Designing a minibinder against a HIRAN domain protein

The binder covers a surface made mostly of loops on a HIRAN domain-containing protein from Microbacteriaceae. One loop offers a run of hydrophobic side chains ending in a histidine and an arginine, and nearby strands add a tyrosine and a glutamate.

Target sequence: MTTWLTEEFIAGVQHEPLAVTFGEHDLILRRSDARRNGTPGYGAELEVVEGDVVLGYITPYSEHEHGAVRADQFTVALPVLHRTLDGALGEIL

Starting binder, 73 residues: PTRYELEEDEDGNVILTAYTEKGIIILFVDRDPNPEYGYLLPYFEEEGVDMDEDELFEYRREAVLRVREYLLQ

A model of the two together, with the target as the first chain:
Amino acid sequence: MTTWLTEEFIAGVQHEPLAVTFGEHDLILRRSDARRNGTPGYGAELEVVEGDVVLGYITPYSEHEHGAVRADQFTVALPVLHRTLDGALGEIL
Amino acid sequence: PTRYELEEDEDGNVILTAYTEKGIIILFVDRDPNPEYGYLLPYFEEEGVDMDEDELFEYRREAVLRVREYLLQ
């Protein structure tokens, strides 16, 4: 089943965190919040977390598009466009 | 064939222009990340584009990858 990165999907995850299995990874997707982490990436729409470690971010790109970027590249790399959750998670992991 | 031009202005902002047979796609990246959020902000513009949504997405994605590679070198 393909999960599309839509405004409805993003808003839903921002309201209530989502547990996702991707390959052998058990991940949590949740709202990115500047005060929660105190680190770069808090202005993104979602953060992708494994355990206590933020692996990457799903960002607003333009009006209706989303990007994905690894946490270790956040301040130096332009997020890559993705339309599906699996695409974005592949970019991050 | 598609031709890409990449320029950097005096402030360090990056402009990539893709000249395609079906229109022109321009990606502007502000070198200074938003101070609250900390990531680079891309802006797209299009001139005379006659592409469906899937084809346009692939060109935008290719433009992003080219600018990203430039910034990481």

All structures and changes in binding described here are computed, and none has been checked by experiment.

At the start, the binder's helix lies against target L78, V80 and L81 and forms salt bridges with target E65 and R83. Each candidate makes replacements in the parent sequence, the best design up to that point. Residues belong to the binder unless marked as the target's.

1. Q: What does A63->Q in the helix do? A: Predicted affinity falls sharply. A63 has no lasting contact with the target, yet with glutamine the model cannot place the binder reliably. The contacts do not explain this, though a small side chain may be needed within the binder's own fold.

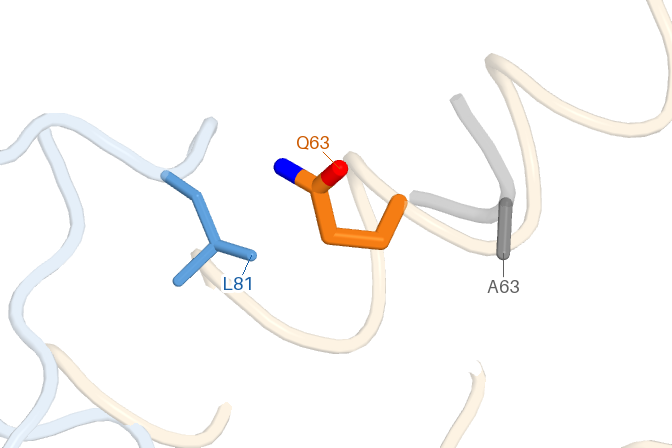
A63->Q near target L81, with the old side chain gray, the new one orange and the target blue. Here and below, any dashes link polar atoms that lie close in one sampled model; the text counts only contacts that most of the models share.

2. Q: How does F57->R, also in the helix, fare? A: It comes out behind in the prediction. The phenylalanine ring rests against target L81, H82 and R83, while the arginine version has no dependable bound position. Arginine probably gives up flat hydrophobic surface and brings a positive charge close to target R83. The parent sequence stays.

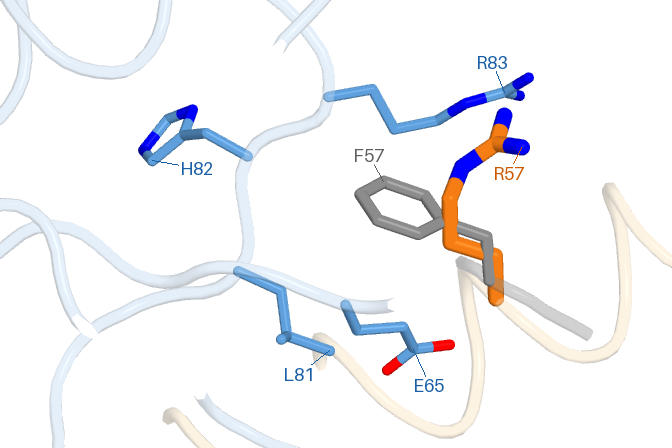
F57->R with target E65, L81, H82 and R83.

3. Q: What follows from E36->P + R61->E, in a loop and the helix? A: Predicted binding is much weaker, and the arrangement of the complex becomes uncertain. In the parent, E36 only grazes target Y42, and R61 lies against target L81. Reversing the charge may disturb that patch, or proline may distort the loop, but the two effects cannot be separated.

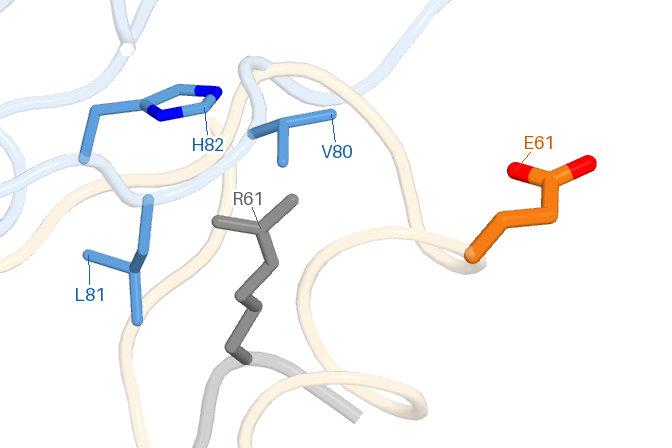
R61->E beside target V80, L81 and H82.

4. Q: What happens with the loop replacement P42->W? A: The candidate is far less likely to bind, by the model. P42 fits against target Y61 and L78, and no convincing complex emerges with tryptophan. The large ring may not fit there, and the loop also loses the backbone restraint that proline provides.

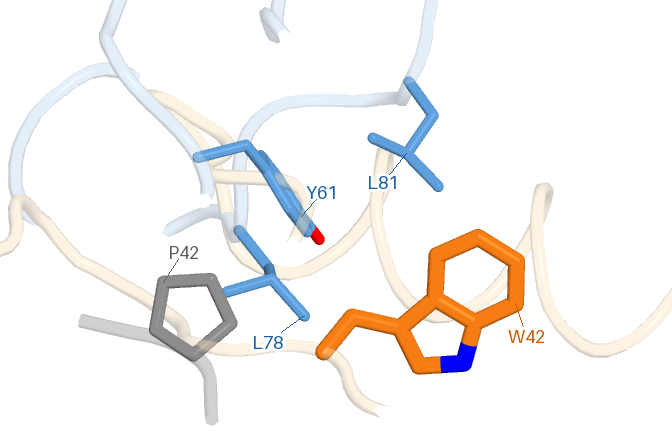
P42->W with target Y61, L78 and L81.

5. Q: How does F44->I + R68->Y, in the fourth strand and the helix, compare with the parent sequence? A: It falls far behind in the prediction, with no settled placement. F44 contacts target Y61 and L81, while R68 hydrogen-bonds to target Q73 and leans on target V80. Isoleucine has less reach than phenylalanine, and tyrosine lacks arginine's flexibility and multiple hydrogen-bond donors, so either could be responsible.

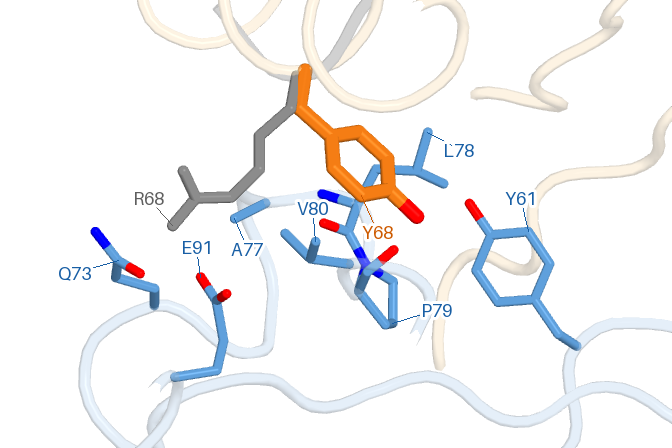
R68->Y amid target residues including Q73, L78 and V80.

6. Q: What is the effect of K22->N + E47->L, in a loop and the fourth strand? A: Predicted affinity rises, and this candidate becomes the parent sequence. Neither position holds a steady contact with the target, before or after. Elsewhere, R68 gains a hydrogen bond to the backbone of target L78. Packing is lost between Y39 and target T59, R61 and target L81, and V64 and target Y61. The benefit seems indirect, perhaps a shift in how the binder sits, and cannot be assigned to either replacement.

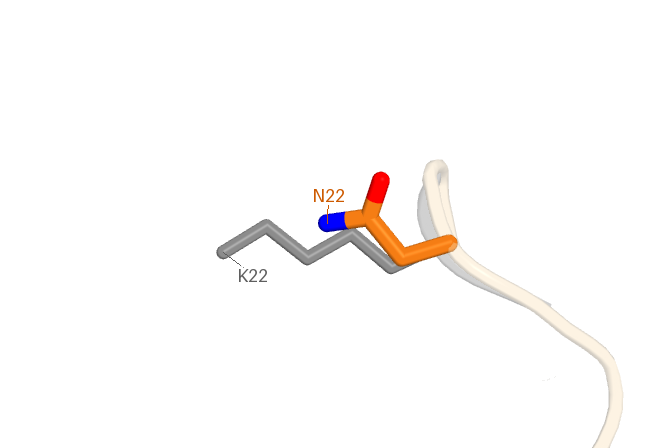
K22->N, with no target residue near enough to be drawn.

7. Q: What comes of two leucines in the helix, E53->L + F57->L? A: Predicted binding weakens greatly, leaving the binder's position unresolved. E53 only brushes target R83, but F57 in this parent contacts target E65, L81, H82 and R83. Leucine is hydrophobic yet may not cover what the ring covers. Losing a negative charge near target R83 could also matter.

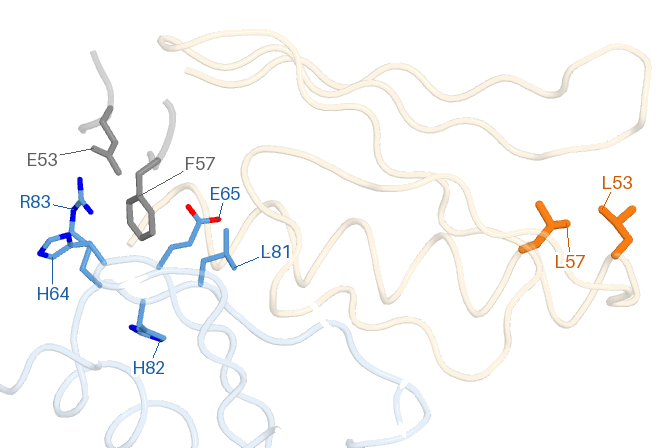
E53->L + F57->L with target H64, E65, L81, H82 and R83.

8. Q: How does A63->Q behave in the current parent sequence? A: Predicted affinity again drops steeply. A63 still makes no regular contact, and the glutamine version again cannot be placed with confidence. The same result in two backgrounds supports a role for alanine in the binder's own structure, although that remains an inference.

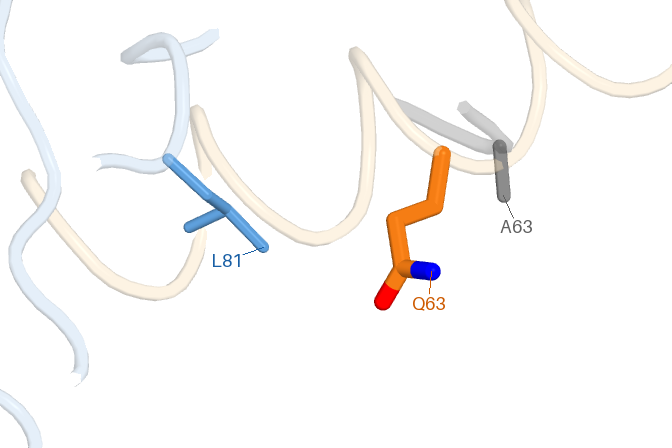
A63->Q shown with target L81.

9. Q: What does F44->A + R61->H do? A: By the model, binding becomes much less likely, and no trustworthy complex forms. F44 now touches target L81 only lightly, while R61 hydrogen-bonds to that residue's backbone. Histidine may be too short to keep the bond, and alanine may leave a cavity where the ring sits.

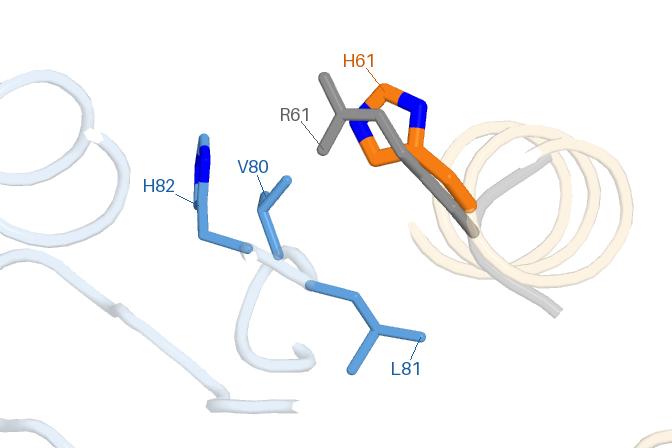
R61->H next to target V80, L81 and H82.

10. Q: Where does the helix pair F57->D + R61->M land? A: It lands far behind the parent in the prediction, without a clear binding arrangement. Aspartate puts a small charged group where the ring meets target L81 and its neighbours. Methionine keeps much of arginine's length, but its side chain cannot donate a hydrogen bond to the backbone of target L81. Either loss could account for the result.

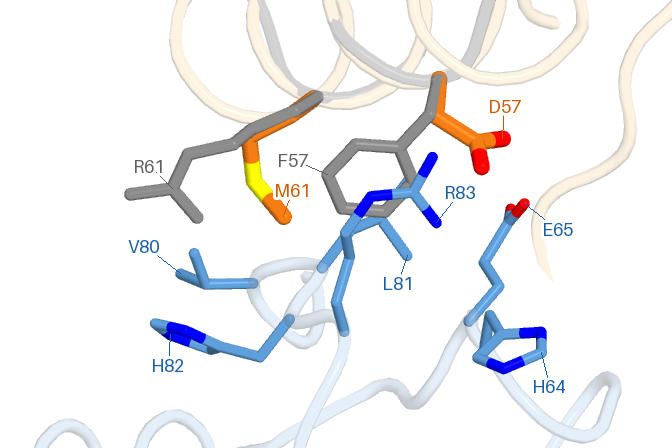
F57->D + R61->M with target H64, E65, V80, L81, H82 and R83.

11. Q: What results from E36->P + D54->S, in a loop and the helix? A: Predicted binding is far weaker, and the model is unsure where the binder goes. E36 has no stable contact in this parent, whereas D54 forms a salt bridge with target R83 that neutral serine cannot make. That is a plausible cause, but E36->P also appears in candidate 3 and may be harmful itself.

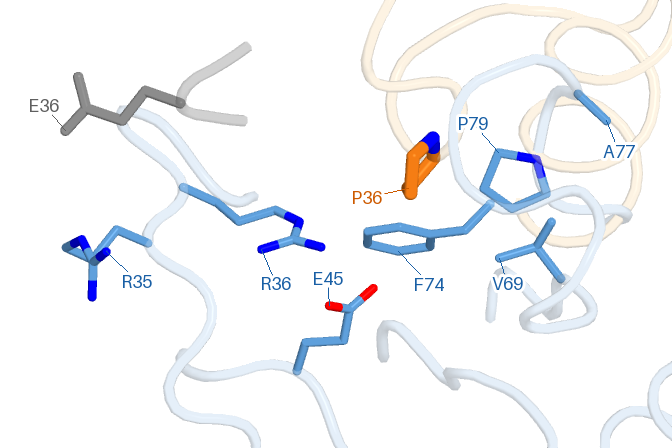
E36->P with target R35, R36, E45, V69, F74, A77 and P79.

12. Q: How does L27->I + F57->Q, in the third strand and the helix, turn out? A: There is a large fall in predicted affinity, with no reliable fit to the target. L27 makes only glancing contact with target L78, while F57 lies against target E65, L81, H82 and R83. Trading the ring for a polar amide is the likelier cause, though isoleucine's branching could alter packing around the strand.

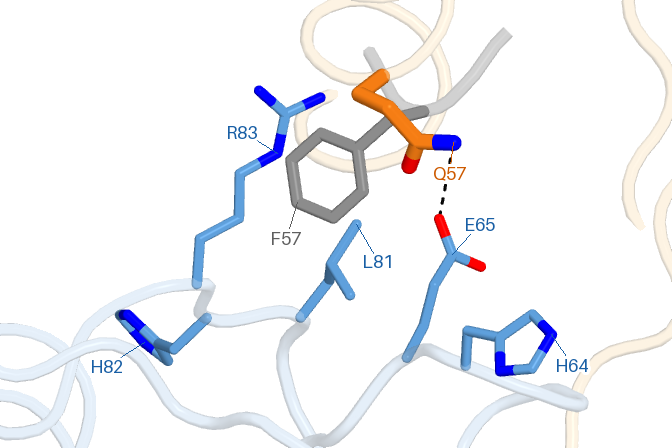
F57->Q near target H64, E65, L81, H82 and R83.

13. Q: What comes of two lysines in loops, D30->K + L40->K? A: The candidate comes out ahead in the prediction, and both replacements are carried forward. Position 30 has no persistent target contact with either side chain. L40 sits against target A77 and L78, whereas K40 just skims target N37 and T39. Y39 leaves target F74 and settles on target V76, A77 and L78, and P42 loses its packing with target L78. The loop appears to rearrange so that tyrosine covers the hydrophobic patch that leucine vacates, but neither lysine is tested alone.

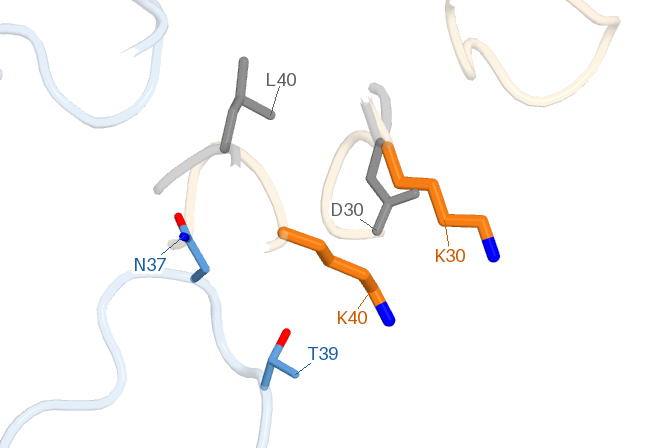
D30->K + L40->K with target N37 and T39.

14. Q: What is the effect of Y43->W + F57->Q, in the fourth strand and the helix? A: The model rates this candidate much less likely to bind and finds no firm position for it. Y43 hardly reaches target Y61, while F57 still contacts target E65, L81, H82 and R83. Sharing F57->Q with candidate 12 points toward the lost ring, although tryptophan's bulk may contribute.

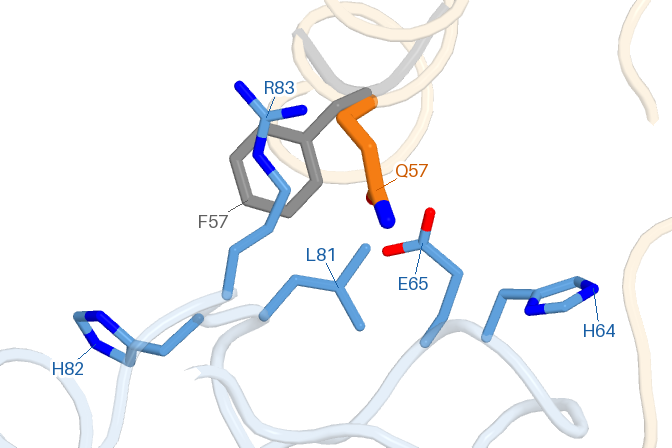
F57->Q alongside target H64, E65, L81, H82 and R83.

15. Q: How does F57->R + V64->W in the helix fare? A: Predicted affinity falls a long way, and the complex is poorly defined. V64 nestles among target Y61, L78 and L81, where tryptophan is probably too large. The drop exceeds that for F57->R alone in candidate 2, which suggests an added cost from tryptophan, though the parent sequences differ.

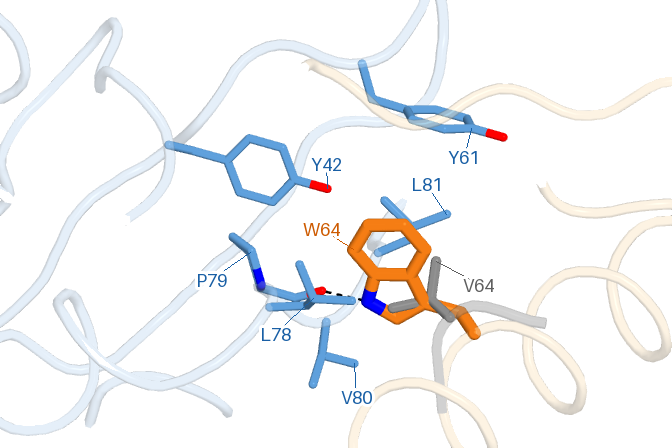
V64->W among target Y42, Y61, L78, P79, V80 and L81.

16. Q: What happens with the loop replacement L41->P? A: Predicted binding is stronger, and the replacement is kept. L41 contacts target Y42 and P60, while P41 lies against target P60 and Y61. Its neighbour P42 gains a backbone-to-backbone hydrogen bond with target S62, and Y37 picks up contact with target Y42. Packing of Y39 with target V76 and of R61 with target L81 is lost. Two consecutive prolines probably hold the loop in a shape that suits this stretch of target backbone.

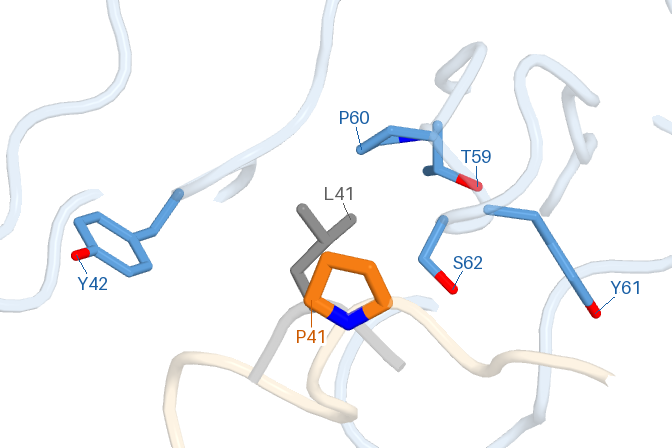
L41->P with target Y42, T59, P60, Y61 and S62.

The best design is candidate 16, which carries K22->N + D30->K + L40->K + L41->P + E47->L. It comes out far ahead of the starting binder in the prediction, and its interface is modelled with confidence.

Final sequence: PTRYELEEDEDGNVILTAYTENGIIILFVKRDPNPEYGYKPPYFEELGVDMDEDELFEYRREAVLRVREYLLQ

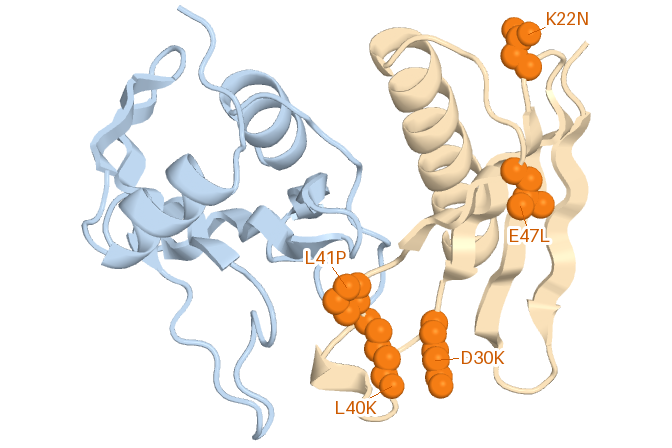
The whole final complex, with the target pale blue, the binder pale orange and side chains that differ from the start as orange spheres.

The predictions favor a binder that covers the target's hydrophobic loop with closely fitting side chains. Aromatic F57 meets target L81, H82 and R83, and F44 meets target Y61 and L81. Compact V29, V64 and V67 gather around target L78, while L65 covers target V80 and L72 covers target V76 and A77. Around this core, D54 pairs with target R83 and R60 with target E65. Long hydrogen-bond donors at R31, R61 and R68 reach the backbone of target T75, L81 and L78, respectively. Many of these roles rest on modelled contacts or paired replacements only.

In the binder's contact loop, the predictions favor prolines at 41 and 42 against target P60, Y61 and S62, with an aromatic Y39 over target A77 and L78. They disfavor tryptophan at 42, glutamine at 63 and every candidate that gives up F57. Candidates that replace F44, D54, R61 or R68, or enlarge V64, also fall behind, always alongside another replacement. The predicted gains come from keeping the helix intact while adjusting the contact loop and positions away from the interface.